Q: The target is pyridoxamine 5'-phosphate oxidase from Georgenia: MSLEVLGPRACRRLLDQVSVAWLAHCADGAAHMVPVNVAVHGTEVVVRSAYGRSLTAVVEGRLLTIAAGDFDEETRTGWSVTVTGRAHLIGDELVNPGAPTVDVWADLTSTVPVAVPMTTVTGRRVRR

The starting binder is a nanobody: QVQLVESGGGLVQAGGSLRLSCAASGRISDNIVVAWFRRAPGKEREFVAAIFWSSGNAYYTDSVKGRFTISRDHAKNTVSLQMNSLRPEDTAVYYCAAYDLARGGFVFGGSWGQGTRVTVSA

Backbone model:
């Protein structure tokens, strides 16, 4: 069994394989985590979330973290990737043509698109 | 550089209405998204509603859908938040902010620490 530290390109490829991840931020002395729909777009992770705290974090200039992973208990293998950066709003398609989209499972009128740049990316993989 | 000033807060009975206004000191460009946030005592600041200045597309948090309406007025250079069917849970200080899509940042309209207070009594 080996533990491998992943480089940025491997982390990006793994992130590109998932459509759901955890969005985390710190507020009121505690970590808050919610599942969100994600998509990799260029050097950023695009998030569509009804969770209004992500928009507050953007306004206050706080870092957001996206965490993704896939683990198989039977084979004792898996990977994890985290991306941390200062998020920004992405334009609505009518205002910013070519803006990235995320296929969300809920009503889009409740969500505001946010992108998290891959400023700090860390990843690990466990292989048998 | 756009400066925003909130107004229109006050004390109102549950079921009542208030209209908040967010007036800009400079021309609001097509790259701007204007958003309302609120902070209740002991709570973190939360998103309420946003409007894209150019398209007029509006977005709302679930707890205010159907009760609040955000709108913009290009001629007056203002954004309004019409709040109907107010509940005690809507009691908070309300803030407006502008996000510049081209620069990638929110501009606090000089009021992130001030805002306009809304109190809804039972």
């Amino acid at each position: 069994m080996s533990l491998e530290v992943l480089g940025p390109r491997a982390c990006r490829r793994l992130l590109d394989q998932v459509s759901v991840a955890w969005l985390a931020h710190c507020a009121d002395g505690a970590a808050h985590m919610v599942p969100v729909n994600v998509a990799v777009h260029g050097t950023e992770v695009v998030v569509r979330s009804a969770y209004g705290r992500s928009l507050t974090a953007v306004v206050e200039g706080r870092l957001l973290t996206i965490a993704a992973g896939d683990f198989d208990e039977e084979t004792r293998t898996g990977w994890s990737v985290t991306v941390t950066g200062r998020a920004h709003l992405i334009g609505d398609e009518l205002v910013n043509p070519g803006a990235p989209t995320v296929d969300v499972w809920a009503d889009l009128t409740s969500t505001v698109p946010v992108a998290v740049p891959m400023t700090t990316v860390t990843g690990r993989r466990v292989r048998r | 550089q756009v400066q925003l000033v909130e107004s229109g807060g006050g004390l109102v009975q549950a079921g009542g209405s208030l209209r908040l206004s967010c007036a800009a000191s400079g021309r609001i460009s097509d790259n701007i998204v204007v958003a309302w946030f609120r902070r209740a005592p002991g709570k973190e600041r939360e998103f309420v509603a946003a409007i894209f200045w150019s398209s007029g597309n509006a977005y709302y948090t679930d707890s205010v859908k159907g009760r609040f309406t955000i709108s913009r007025d290009h001629a007056k250079n203002t954004v309004s938040l019409q709040m109907n069917s107010l509940r005690p849970e809507d009691t908070a200080v309300y803030y407006c902010a502008a996000y510049d899509l081209a620069r990638g940042g929110f501009v606090f309209g000089g009021s992130w620490g001030q805002g306009t207070r809304v109190t809804v009594s039972a």

How does it sit?

A: All structures and binding outcomes here are computed predictions, not measurements. Numbering runs sequentially along each chain, without an antibody scheme.

The nanobody's framework residues Phe37, Phe47 and Trp112 lie against the target helix spanning Gly52 to Glu60. In CDR3, Tyr99 and Leu101 meet the target loop around Leu89, while CDR2 reaches target Asp92 and Val112.

Q: Nanobody Asn57 and Tyr59 both hydrogen-bond to target Asp92, and Tyr59 touches target Val112. Would mutating asparagine 57 to tyrosine and tyrosine 59 to isoleucine give a firmer hold?

A: No, a looser one is predicted. The variant has no reliable pose, so lost bonding to Asp92 is only a possible cause.

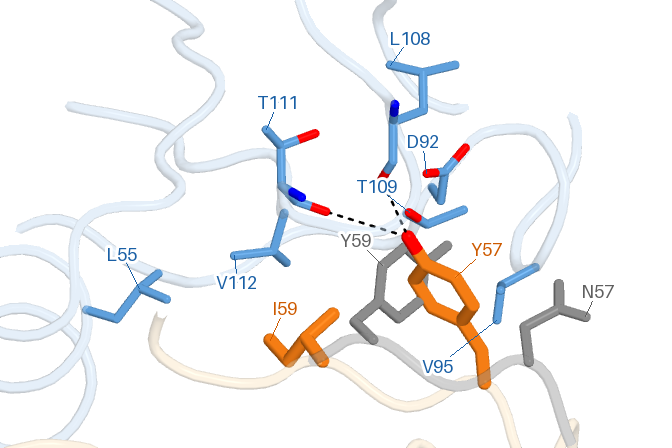
Asparagine 57 to tyrosine and tyrosine 59 to isoleucine near target Asp92 and Val112, with old side chains gray, new ones orange and target residues blue. Here and below, any dashes link polar atoms that lie close in one sampled model; only those that persist from model to model count as bonds in the text.

Q: Gly104 in CDR3 just grazes target His88. Would binding suffer with glycine 104 to arginine?

A: No, predicted binding improves greatly, making this the best design so far and the base for further mutations. Arg104 rests against His88, probably covering surface that glycine cannot reach.

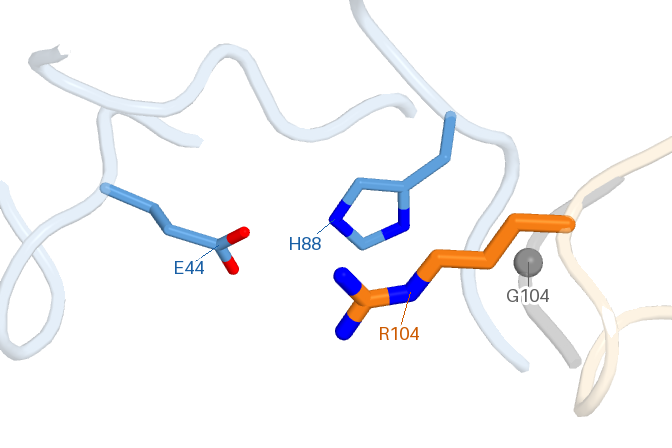
Glycine 104 to arginine, with target Glu44 and His88.

Q: In CDR2, Phe52 lies on target Gly91, while Ser55 has no lasting contact. What is the impact of phenylalanine 52 to lysine with serine 55 to tyrosine?

A: Strongly negative, the prediction says. No dependable pose emerges, and neither mutation can be blamed alone.

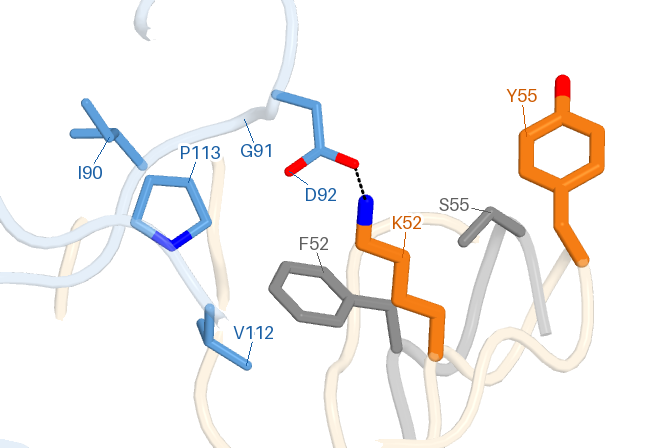
Phenylalanine 52 to lysine and serine 55 to tyrosine, with target Gly91 and Asp92.

Q: Tyr59 now lies against target Thr109, Thr111 and Val112, and Arg104 against target His88. Would tyrosine 59 to glutamate with arginine 104 to glutamate hold more firmly?

A: No, far less firmly in the model. The nanobody shifts, with Glu59 meeting target Tyr51 and Glu104 only brushing target Leu89 to Gly91. Added negative charge may suit this rather acidic surface poorly.

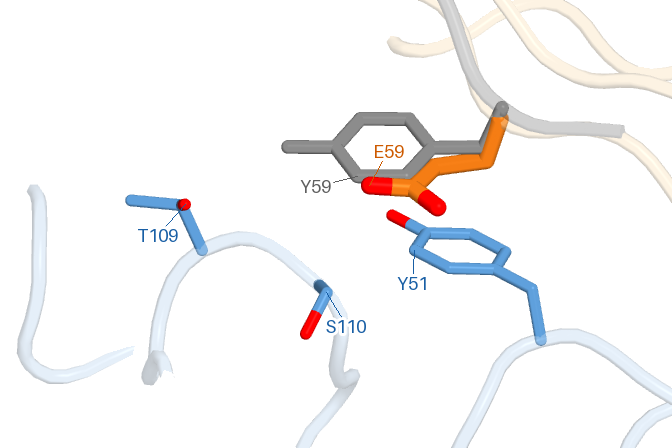
Tyrosine 59 to glutamate near target Tyr51 and Thr109, with the old binder laid onto the new pose.

Q: Would binding suffer from tyrosine 59 to glutamine alone, removing the ring from that same patch?

A: Yes, it is predicted to suffer. Gln59 hydrogen-bonds to the target backbone at Thr109, Ser110 and Thr111, but these bonds apparently cannot replace a broad, rigid ring.

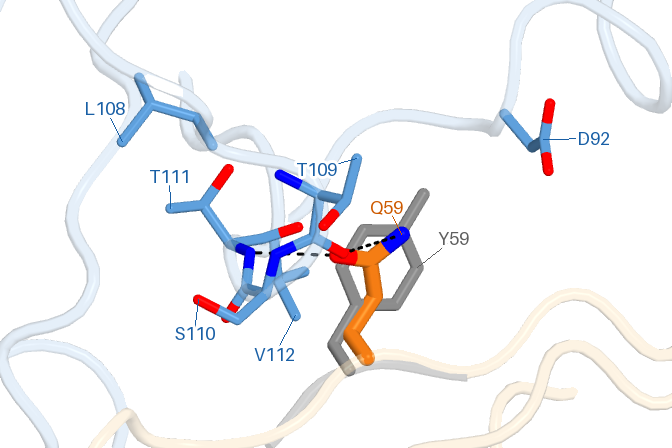
Tyrosine 59 to glutamine, with target Thr109 through Val112.

Q: Phe52 touches target Gly91, and Leu101 touches target Leu89 and Ile90. How would you describe the effect of phenylalanine 52 to tryptophan plus leucine 101 to tryptophan?

A: Negative, by prediction. Trp52 bonds to the backbone of target Ile90, and Trp101 extends to target Gly91 and Asn96, but nanobody Trp112 leaves target Val59. The bulkier rings may disturb the fit elsewhere.

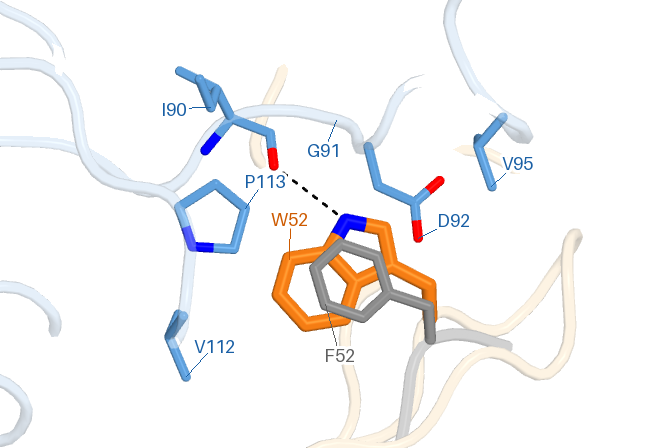
Phenylalanine 52 to tryptophan, with target Ile90, Gly91, Asp92 and Pro113.

Q: Would phenylalanine 52 to lysine and tyrosine 59 to histidine, replacing the rings on target Gly91 and Val112, tighten the hold?

A: No, the computed hold is much weaker. Lys52 forms a salt bridge with target Asp92, and His59 bonds to the backbone of target Ser110. Such polar contacts compete with water and may not repay the loss of the larger rings.

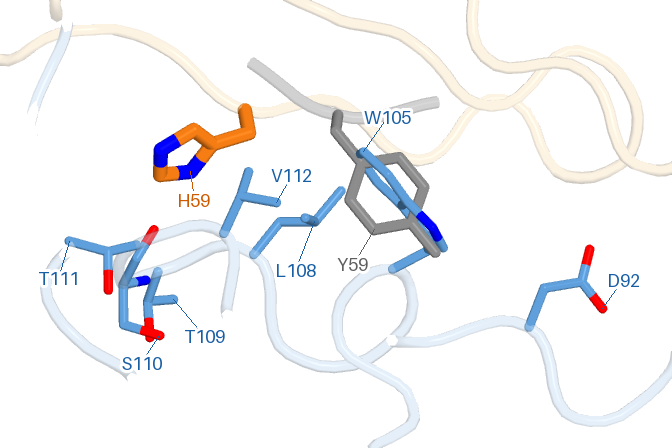
Tyrosine 59 to histidine, with target Ser110, Thr111 and Val112.

Q: Would tyrosine 59 to leucine hurt binding, given the ring's contacts with target Thr109, Thr111 and Val112?

A: Yes, modelled binding weakens. Of those partners, Leu59 keeps only Val112, suggesting that hydrophobicity without tyrosine's shape and reach is insufficient.

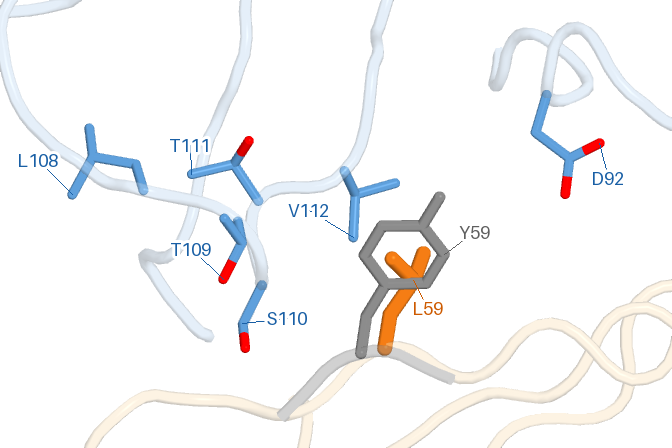
Tyrosine 59 to leucine, with target Thr109, Thr111 and Val112.

Q: Tyr99 touches target Val59, His88 and Leu89, and hydrogen-bonds to Leu89's backbone. What does tyrosine 99 to valine do, together with tyrosine 59 to histidine beside target Val112?

A: The expected effect is strongly negative, and the variant's placement is uncertain. Valine lacks tyrosine's reach and hydroxyl, which may matter, though either mutation could contribute.

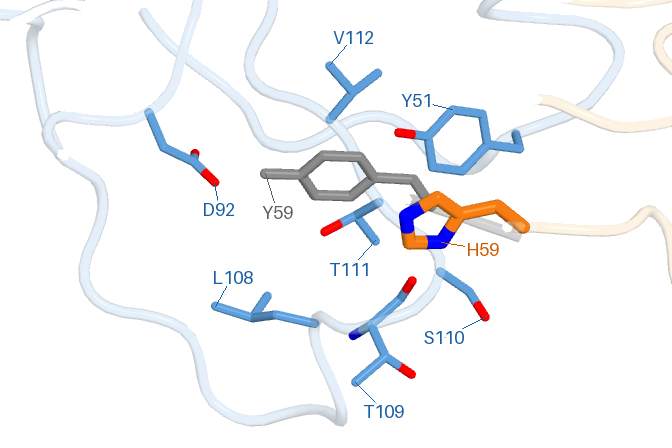
Tyrosine 59 to histidine, with target Tyr51, Thr109 and Val112.

Q: Leu101 sits on target Leu89 and Ile90. Would leucine 101 to histidine grip more firmly?

A: No, the predicted grip is far weaker, with no trustworthy pose. A polar ring is plausibly a poor partner for those hydrophobic residues.

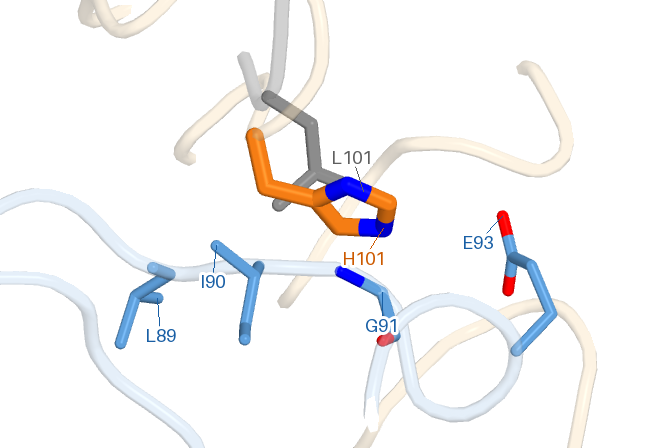
Leucine 101 to histidine, with target Leu89 and Ile90.

Q: Phe52 rests on target Gly91, while Phe108 in CDR3 has no consistent target contact. Would binding suffer with phenylalanine 52 to tyrosine and phenylalanine 108 to glycine?

A: No, it is predicted to improve, and both mutations join Arg104 in the best design so far. Tyr52 keeps the Gly91 contact, adds target Asp92 and Val112, and hydrogen-bonds to the backbone of target Ile90. Gly108 still makes no lasting contact. Adding a bond with little extra bulk may help, but the two mutations' effects cannot be separated.

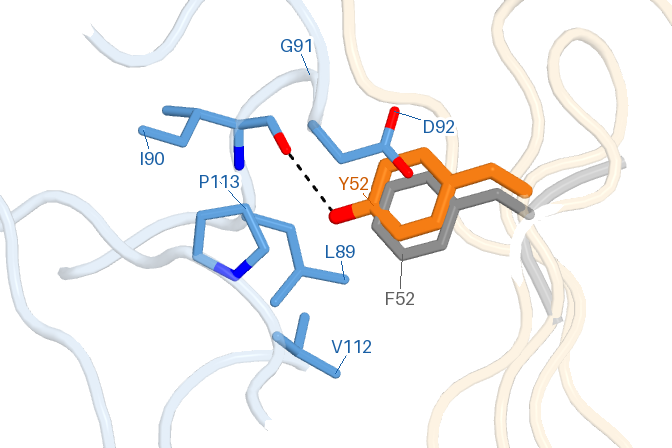
Phenylalanine 52 to tyrosine, with target Ile90, Gly91, Asp92 and Val112.

Q: Tyr52 and Tyr99 now bond to the target backbone at Ile90 and Leu89. What is the impact of tyrosine 52 to histidine with tyrosine 99 to methionine?

A: Very negative in the model. The pose moves, with His52 bonding to target Tyr51 and Met99 touching target Leu55 and Leu89. Losing both backbone bonds may leave that loop unanchored.

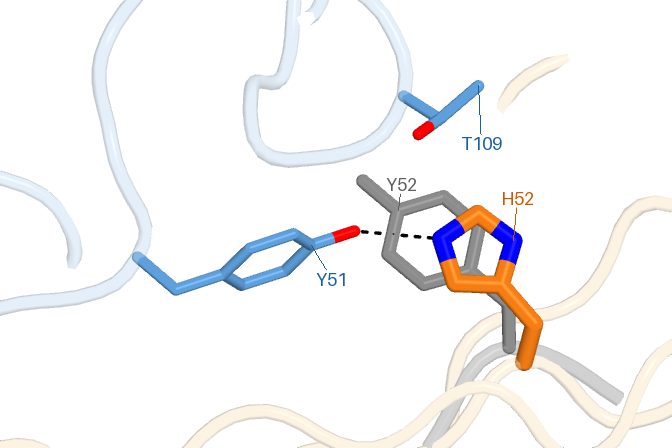
Tyrosine 52 to histidine near target Tyr51 and Thr109, with the old binder laid onto the new pose.

Q: Would tyrosine 99 to lysine and arginine 104 to glycine, changing the residues on target Leu89 and His88, give a firmer hold?

A: No, a far weaker one is expected, and no pose is convincing. This variant undoes a favorable mutation and puts a charge by a hydrophobic patch, and both may cost it.

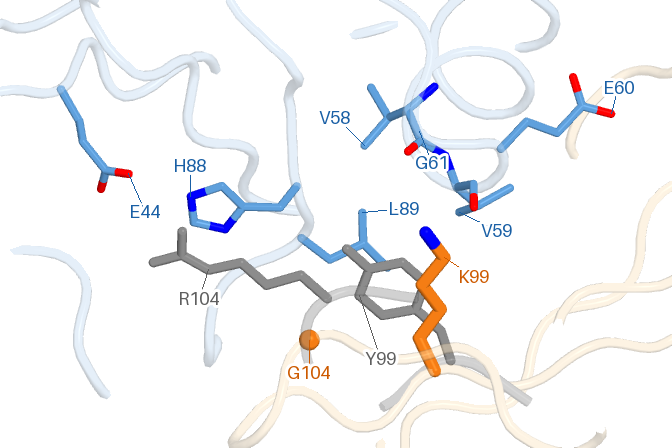
Tyrosine 99 to lysine and arginine 104 to glycine near target Val59, His88 and Leu89, with the variant laid onto the earlier pose.

Q: Asn57 bonds to target Asp92, and Leu101 still covers target Leu89 and Ile90. Would asparagine 57 to histidine with leucine 101 to tyrosine harm binding?

A: Yes, severely, according to the prediction. Yet His57 keeps the Asp92 bond, and Tyr101 keeps leucine's partners while adding target Gly91. The contacts do not explain the drop.

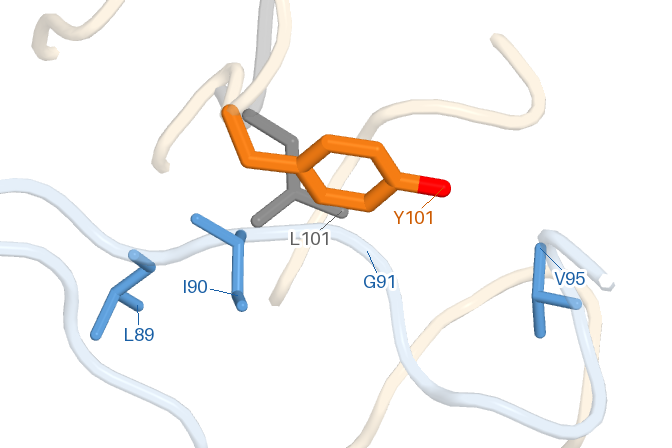
Leucine 101 to tyrosine, with target Leu89, Ile90 and Gly91.

Q: Tyr52 and Leu101 both meet the target loop around Ile90. How would tyrosine 52 to arginine with leucine 101 to serine affect binding?

A: The computed effect is sharply negative. Without a reliable pose, lost aromatic and hydrophobic packing is only a plausible reason.

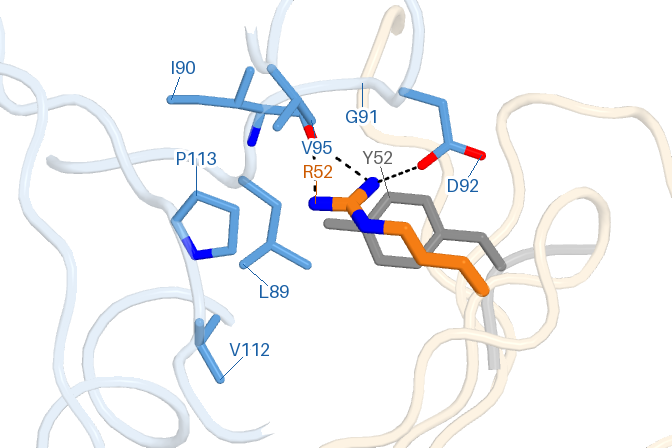
Tyrosine 52 to arginine, with target Ile90, Gly91 and Asp92.

Q: Asp30 in CDR1 has no regular target partner, and Phe106 in CDR3 touches target Val59. Would aspartate 30 to serine and phenylalanine 106 to leucine hold more firmly?

A: Yes, a firmer hold is predicted, and this becomes the best design so far. Leu106 still touches Val59 and Ser30 gains no steady partner, so these contacts reveal neither the reason nor which mutation helps.

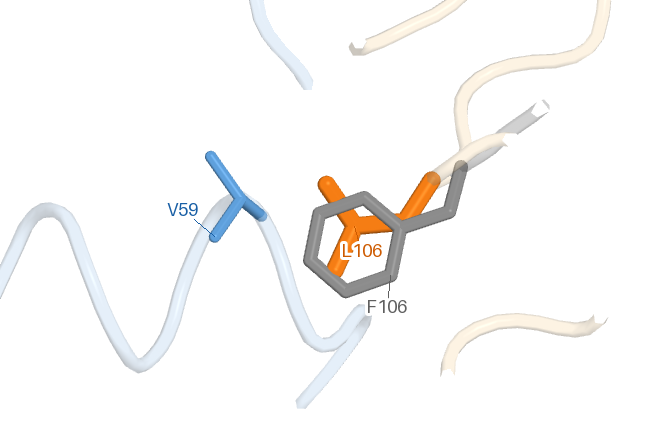
Phenylalanine 106 to leucine, with target Val59.

Q: Which variant ranks highest overall?

A: The one combining Ser30, Tyr52, Arg104, Leu106 and Gly108, predicted to bind far better than the start: QVQLVESGGGLVQAGGSLRLSCAASGRISSNIVVAWFRRAPGKEREFVAAIYWSSGNAYYTDSVKGRFTISRDHAKNTVSLQMNSLRPEDTAVYYCAAYDLARRGLVGGGSWGQGTRVTVSA

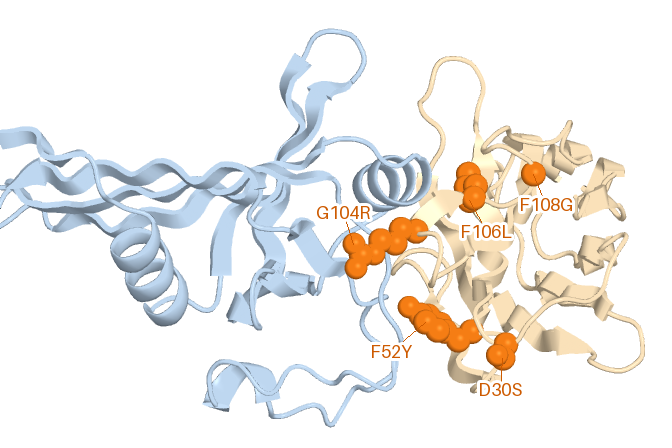
The whole final complex, with the target pale blue, the binder pale orange and side chains that differ from the start as orange spheres.

Q: What does this target want from a binder?

A: The predictions favor close packing along the target loop from His88 to Asp92. On the nanobody, that means arginine at 104, leucine at 101, tyrosines at 52 and 99 bonding to the loop's backbone, and asparagine at 57 bonding to Asp92. They also favor tyrosine at 59 against target Val112, while nanobody Phe37, Phe47, Leu106 and Trp112 give the target helix a hydrophobic cover. Single mutations support the choices at 59, 101 and 104; the rest rely on paired mutations or modelled contacts.

The predictions disfavor glutamine or leucine at 59 and histidine at 101. Paired variants also argue against positive charge at 52, replacing Tyr99, and large rings at 101. Extra hydrogen bonds or salt bridges alone are no assurance of better predicted binding.